Biochemist: The target is a DsrE family protein from Acidithiobacillaceae: MQWTVLIRSVAGSESNPVLHALRTAIAALADDIQVKVFFLEAAVEVLRSGAQTAHAVHHDLLAEIRELGGEIHVIVLPNDAGDPFLPGVKIGNMATLVRSMKSSDQVISF

The starting antibody Fv, numbered sequentially along each chain, is: VH: EVQLVQSGAEVKKPGSSVKVSCKASGGTLSDYGVSWVRQAPGQGLEWMGGIVPIYGKINYAQKFQGRVTITADESTSTAYMELSSLRSEDTAVYYCARGDEDISGFEIWGQGTLVTVSS VL: NFMLTQPHSVSESPGKTVTISCTRSSGSIIDSFVYWYQQRPGSAPTTVIYRNKFRPSGVPDRFSGSIDSSSNSASLTISGLKTEDEADYYCQSSDANTDDVVFGGGTKLTVL

Here is the predicted structure of the unmutated complex.
């Protein structure tokens, strides 16, 4: 069983949908569900290496996801000029996302 | 169920080249990473390089850079590895292996192809 | 690149549990996934663990994989050992930046 988890939201202080998405992924992985997490749009900024201090809790959860065998993907425009992404983040494209969605039992967007 | 079926054993002379094929049976290679791994007699596993056909991505291990050529024919779901300037120390079993959408890990292995290099 | 260090050999009796370690020399073990391969004499390798802890179809659940980030290592654990488990076992990871593949040196498991 596989899930695709899409994260497009900005990491916010109140609702914090990124936090909830990562915790959902961890719970699924702990239940032996394969998980591929895709960061899109504004959410990609959580994955920047220069964001570690601002997003320490999210980075801890990302490490746990990878320890449990979950994949972390980011989709950016070809001319992305931001800081490098964290180690272990796979840079993909929309074809990668579609392939993941086609092979998944659930697709969940945050 | 997908299987990787490799071409048969070969005996080669030093200085020649060998081209080994790896065909996906019951599936496709285009969306998957395919790597080549060799094992000399009594030795461990040694990665040579790999290809992800849909992305045109090809990586070679530094040791084999300039001697190995890895290609894929998506229409036949077949990957190829060609090793040139053969020497006796190239005597090994050559495996193809397939992972998910990259070349960094393997879920399915071919049966292996023995290449013997002797004068 | 980094190295993956495995014990050269391990042995244990049928019905017991064995753990084979795989220690990464530089960079973090969690930067890339760890795979485990079983190779019986005269046979091609087969995958027993992919992406740290998952088992391919047909691999018994007595095979398990785990990561210990504090010791920068991965482990393959085989419980309820059977004589058919006697084989060479290789761990494998990759460089997160280059995708270069690195194998451990292999561990010969003997079931006495």
């Amino acid at each position: 069983m596989q899930w695709t988890v899409l994260i497009r939201s900005v990491a916010g202080s109140e609702s914090n949908p990124v936090l909830h998405a990562l915790r959902t992924a961890i719970a699924a992985l702990a239940d032996d569900i394969q998980v591929k997490v895709f960061f899109l749009e504004a959410a990609v900024e959580v994955l920047r290496s220069g964001a570690q201090t601002a997003h320490a809790v999210h980075h801890d959860l990302l490490a746990e996801i990878r320890e449990l065998g979950g994949e972390i993907h980011v989709i950016v425009l070809p001319n992305d000029a931001g800081d490098p992404f964290l180690p272990g983040v796979k840079i993909g494209n929309m074809a990668t996302l579609v392939r993941s969605m086609k092979s998944s039992d659930q697709v969940i967007s945050f | 169920e997908v299987q990787l079926v490799q071409s048969g054993a070969e005996v080669k002379k030093p200085g020649s080249s060998v081209k080994v094929s790896c065909k996906a049976s019951g599936g496709t290679l285009s969306d998957y990473g395919v790597s080549w791994v060799r094992q000399a007699p009594g030795q461990g596993l040694e990665w040579m390089g790999g290809i992800v056909p849909i992305y045109g991505k090809i990586n070679y291990a530094q040791k084999f850079q300039g001697r190995v050529t890895i290609t894929a024919d998506e229409s036949t779901s077949t990957a190829y590895m060609e090793l040139s300037s053969l020497r006796s120390e190239d005597t090994a079993v050559y495996y193809c292996a397939r992972g998910d959408e990259d070349i960094s890990g393997f879920e399915i292995w071919g049966q292996g192809t023995l290449v013997t290099v002797s004068s | 690149n980094f190295m993956l260090t495995q014990p050269h050999s391990v042995s244990e009796s049928p019905g017991k549990t064995v753990t084979i370690s795989c220690t990464r020399s530089s960079g973090s073990i969690i930067d890339s996934f760890v795979y485990w391969y079983q190779q019986r004499p005269g046979s091609a390798p087969t995958t027993v663990i992919y992406r740290n802890k998952f088992r391919p179809s047909g691999v018994p659940d007595r095979f398990s994989g785990s990561i210990d980030s504090s010791s920068n290592s991965a482990s393959l654990t085989i419980s309820g050992l059977k004589t058919e488990d006697e084989a060479d076992y290789y761990c494998q990871s990759s460089d997160a930046n280059t995708d270069d593949v690195v194998f451990g040196g292999g561990t010969k498991l003997t079931v006495l």

Structural biologist: Every structure and binding outcome here is computed, not measured.

Biochemist: What does heavy-chain Glu101→Pro do?

Structural biologist: This CDR-H3 glutamate forms a salt bridge with target Arg99, on a helix. The mutant ranks worse. Proline finds no lasting partner, and heavy-chain Asp100 loses its bridge to target Lys36, so the rigid ring may also distort the loop.

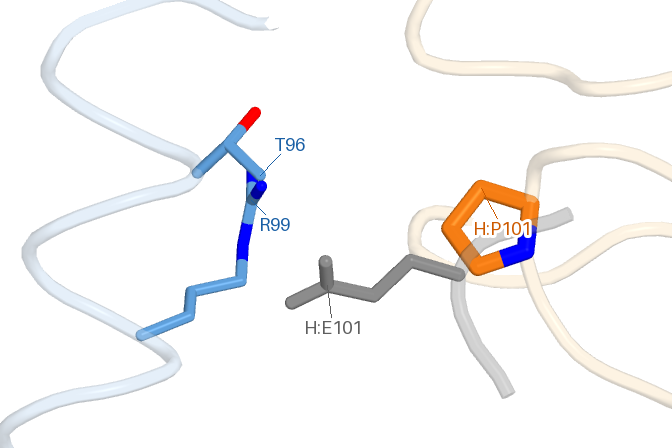
Heavy-chain Glu101→Pro is shown near target Thr96 and Arg99, with the old side chain gray, the new orange and the target blue. Only one of the repeated predictions is pictured each time, with dashes for its possible hydrogen bonds; the text follows the consensus of the predictions, so the two can differ.

Biochemist: How about heavy-chain Glu101→Trp with light-chain Tyr50→Leu?

Structural biologist: The glutamate pairs with target Arg99, while the framework tyrosine touches and hydrogen-bonds to target Gln34. The modelled interface deteriorates sharply. No reliable binding arrangement emerges; losing either polar interaction could contribute.

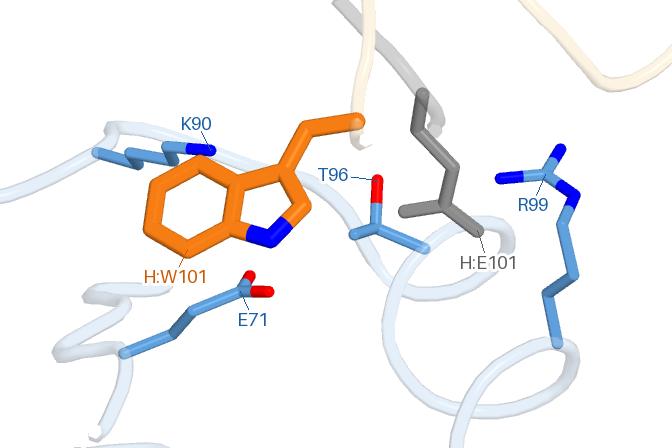
Heavy-chain Glu101→Trp is overlaid on the earlier pose near target Lys90 and Arg99.

Biochemist: And light-chain Phe54→Gln?

Structural biologist: That CDR-L2 ring lies against target Ile33, Gln34 and Gly69. This mutant ranks far worse, and its placement is uncertain. A flexible, polar amide probably cannot replace the ring's broad nonpolar face.

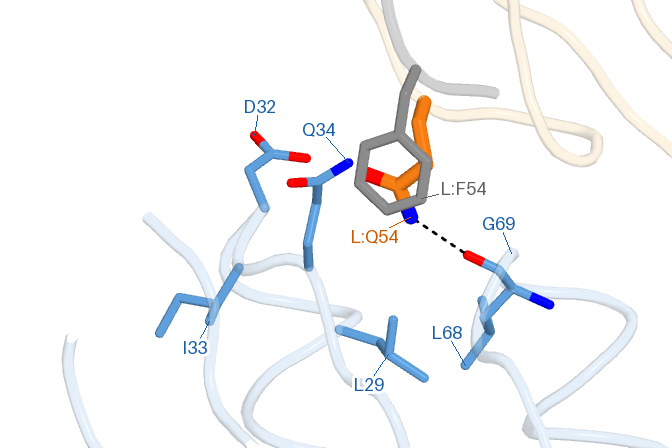
Light-chain Phe54→Gln appears beside target Ile33, Gln34 and Gly69.

Biochemist: What comes of heavy-chain Tyr55→His plus Asp102→Gln?

Structural biologist: The CDR-H2 tyrosine hydrogen-bonds to target Thr96 and Arg99, and the CDR-H3 aspartate bridges to target Lys90. The ranking is essentially unchanged, so the starting design stays. Histidine makes no consistent contact, while glutamine rests against Lys90. Those polar bonds seem dispensable, unless the changes offset each other.

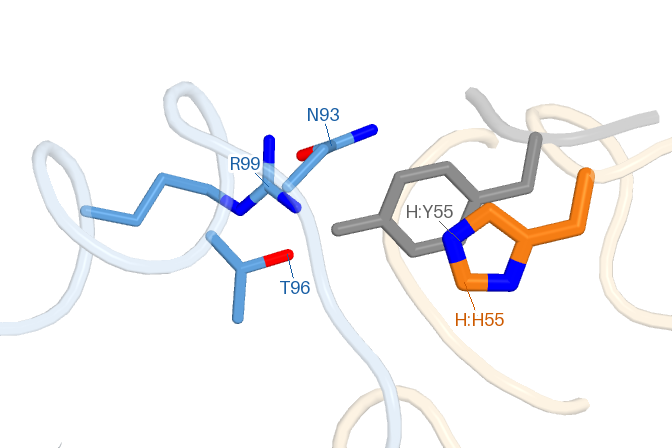
Heavy-chain Tyr55→His is drawn with target Asn93, Thr96 and Arg99.

Biochemist: Suppose heavy-chain Glu101→Ile accompanies light-chain Ile30→Gly?

Structural biologist: The glutamate pairs with target Arg99. The CDR-L1 isoleucine touches the target helix at Ala63 and Glu67, its backbone hydrogen-bonding to Arg66. The result ranks far worse, with no dependable docking. Lost charge pairing, lost packing or glycine's flexibility could each be responsible.

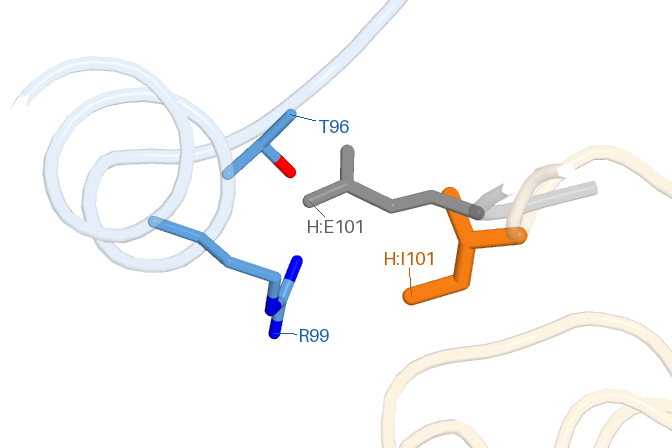
Heavy-chain Glu101→Ile is superimposed on the earlier pose by target Thr96 and Arg99.

Biochemist: What about heavy-chain Ile54→Asn?

Structural biologist: This CDR-H2 isoleucine only grazes target Arg99. The modelled interface improves, making this mutant the running best. Asparagine has no stable contact, but light-chain Phe33 now meets target Arg66, and light-chain Ile67 meets target Glu67. A polar residue may suit this peripheral spot, though the local contacts don't explain the gain.

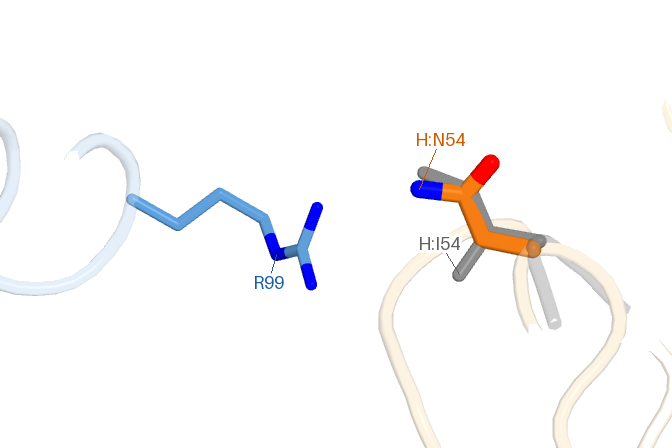
Heavy-chain Ile54→Asn is shown beside target Arg99.

Biochemist: On that background, how do light-chain Phe33→Tyr and Tyr50→Asn fare?

Structural biologist: The phenylalanine covers target Arg66, Gly69, Gly70 and Glu71; the tyrosine touches and hydrogen-bonds to target Gln34. Together they rank worse. The new tyrosine bonds to the Gly70 backbone but leaves Arg66, and asparagine loses Gln34. Light-chain Phe54 gains target Leu29, while heavy-chain Asp31 lets go of target Arg99. The losses plausibly outweigh the gains, but neither change is isolated.

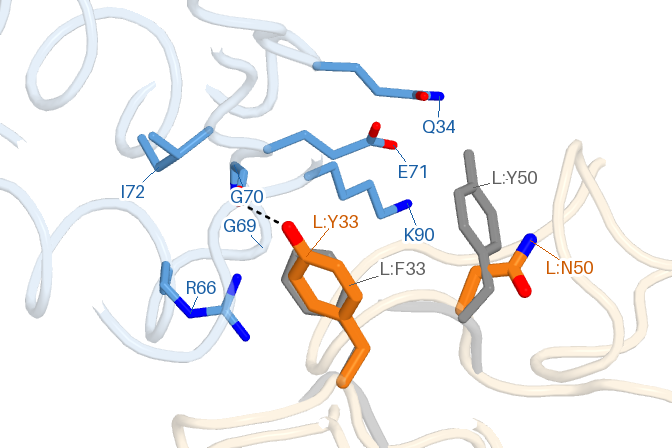
Light-chain Phe33→Tyr and Tyr50→Asn appear with target Gln34, Arg66, Gly70 and Glu71.

Biochemist: What does heavy-chain Glu101→Pro do in the current running best?

Structural biologist: The glutamate still bridges to target Arg99. This time the modelled interface deteriorates greatly, leaving no trustworthy pose. Every replacement tried here removes the negative charge, which suggests that it matters.

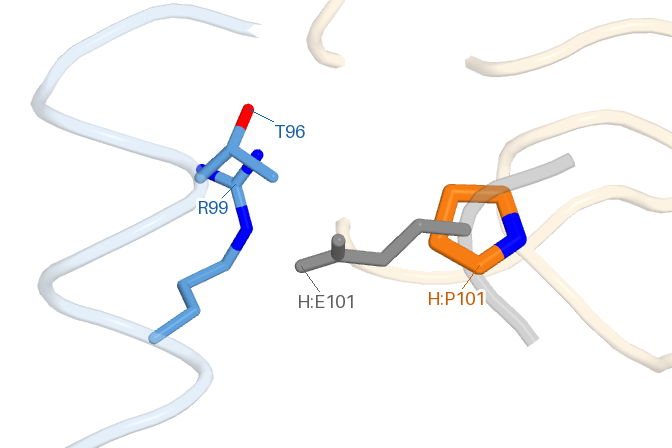
Heavy-chain Glu101→Pro is overlaid on the earlier pose near target Thr96 and Arg99.

Biochemist: And heavy-chain Asp31→Thr with light-chain Tyr50→Phe?

Structural biologist: The CDR-H1 aspartate lies against target Arg99 in a salt bridge, and the tyrosine touches and hydrogen-bonds to target Gln34. The pair ranks better and joins the running best. Threonine has no persistent contact, phenylalanine keeps the Gln34 packing, and light-chain Phe33 loses target Arg66. The ring at light-chain 50 may matter more than its hydroxyl, but these contacts don't explain the improvement, and neither change earns sole credit.

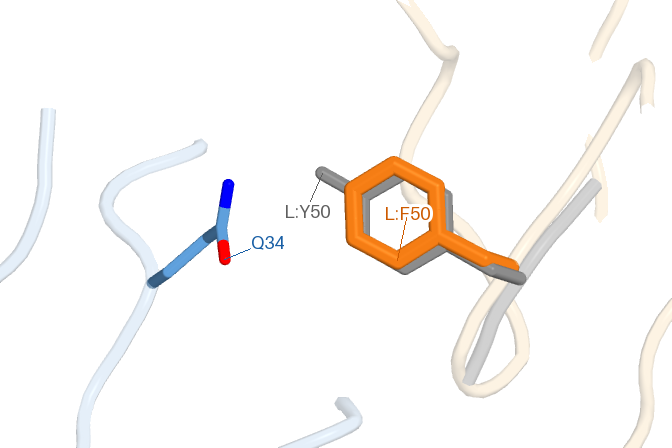
Light-chain Tyr50→Phe is drawn next to target Gln34.

Biochemist: How does light-chain Phe54→Gln fare with those in place?

Structural biologist: Here the ring contacts target Asp32, Ile33, Gln34 and Gly69. The mutant again ranks far worse. The antibody cannot be placed reliably, probably because it depends on that packing.

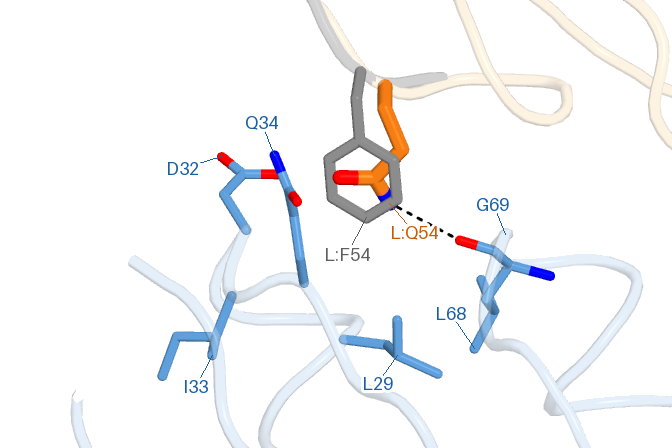
Light-chain Phe54→Gln appears among target Asp32, Ile33, Gln34 and Gly69.

Biochemist: What of light-chain Arg51→Tyr plus Phe54→Met?

Structural biologist: The arginine hydrogen-bonds to target Gln34 and lies against target Glu71 in a salt bridge; the ring covers target Asp32 through Gln34, plus Gly69. The modelled interface deteriorates severely, with no convincing pose. Tyrosine lacks the charge and methionine the flat face, and either could matter.

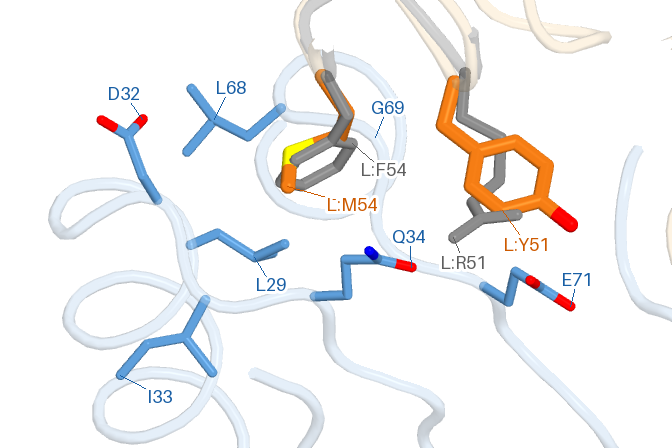
Light-chain Arg51→Tyr and Phe54→Met are overlaid on the earlier pose near target Ile33, Gln34 and Glu71.

Biochemist: And light-chain Asp31→Met with Phe54→Thr?

Structural biologist: This CDR-L1 aspartate touches target Pro87, its backbone bonding to target Arg66, while the ring occupies the patch around target Ile33. The combination ranks far worse and yields no credible arrangement. Threonine is probably too small to substitute for the ring, though methionine's part is unknown.

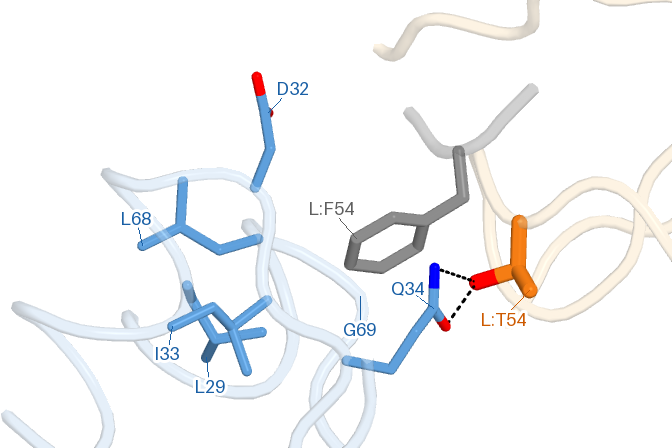
Light-chain Phe54→Thr is shown with target Ile33, Gln34 and Gly69.

Biochemist: What if the changes are light-chain Asp31→His and Phe54→Tyr?

Structural biologist: The same contacts are involved: target Arg66 and Pro87 for the aspartate, the Ile33 patch for the ring. This also ranks far worse, its docking unresolved. Perhaps even an added hydroxyl fits poorly there, although histidine could be responsible.

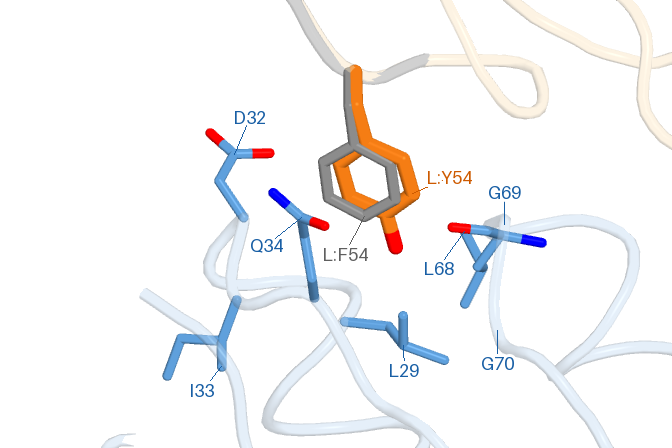
Light-chain Phe54→Tyr is superimposed on the earlier pose by target Leu29, Ile33 and Gly69.

Biochemist: How about light-chain Arg51→Val with Asn52→Thr?

Structural biologist: The arginine engages target Gln34 and Glu71, and the asparagine hydrogen-bonds to the target backbone at Arg66 and Glu67. The modelled interface deteriorates greatly, and no new contacts can be trusted. Short, branched side chains probably cannot reproduce that polar network.

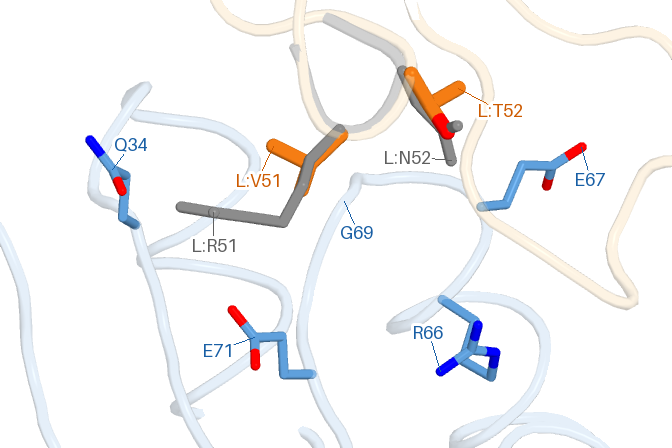
Light-chain Arg51→Val and Asn52→Thr are overlaid on the earlier pose near target Gln34, Arg66, Glu67 and Glu71.

Biochemist: What happens with heavy-chain Ile103→Thr and light-chain Asp31→Trp?

Structural biologist: The CDR-H3 isoleucine has no regular target partner; the aspartate touches target Pro87 and bonds through its backbone to target Arg66. The mutant ranks better and becomes the running best. Tryptophan keeps that bond and spreads across target Ala63, Arg66 and Pro87, while light-chain Phe33 regains Arg66. The broader packing is a likely reason, though threonine, also without lasting contact, could help indirectly.

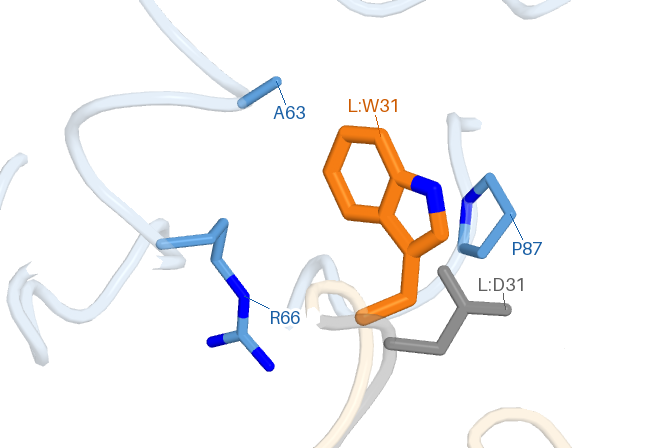
Light-chain Asp31→Trp appears with target Ala63, Arg66 and Pro87.

Biochemist: Which design is best overall?

Structural biologist: That one, which ranks far better than the start and has a confidently predicted interface. It carries heavy-chain Asp31→Thr, Ile54→Asn and Ile103→Thr, with light-chain Asp31→Trp and Tyr50→Phe: VH: EVQLVQSGAEVKKPGSSVKVSCKASGGTLSTYGVSWVRQAPGQGLEWMGGIVPNYGKINYAQKFQGRVTITADESTSTAYMELSSLRSEDTAVYYCARGDEDTSGFEIWGQGTLVTVSS VL: NFMLTQPHSVSESPGKTVTISCTRSSGSIIWSFVYWYQQRPGSAPTTVIFRNKFRPSGVPDRFSGSIDSSSNSASLTISGLKTEDEADYYCQSSDANTDDVVFGGGTKLTVL

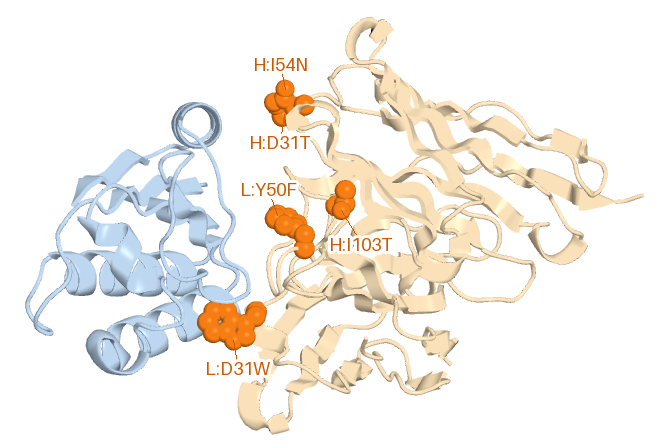
The final complex shows the target pale blue, the binder pale orange and the changed side chains as orange spheres.

Biochemist: So what does this target want from a binder?

Structural biologist: The predictions most clearly favor light-chain Phe54 against the target patch of Leu29, Asp32 through Gln34, and Gly69, and an acidic heavy-chain Glu101 opposite target Arg99.

Less certainly, because the changes come in pairs, they favor several light-chain features: positive Arg51 facing target Glu71, Asn52 bonding to the target backbone, and nonpolar Ile30 on the helix at target Ala63. They also favor light-chain rings, with Trp31 reaching target Arg66 and Pro87, Phe33 over target Gly69 and Gly70, and Phe50 on target Gln34.

Heavy-chain positions 31, 54, 55, 102 and 103 appear more forgiving and accept neutral polar side chains. The predictions argue against replacing light-chain Phe54, removing the charge at heavy-chain 101 or light-chain 51, or giving up the ring at light-chain 50.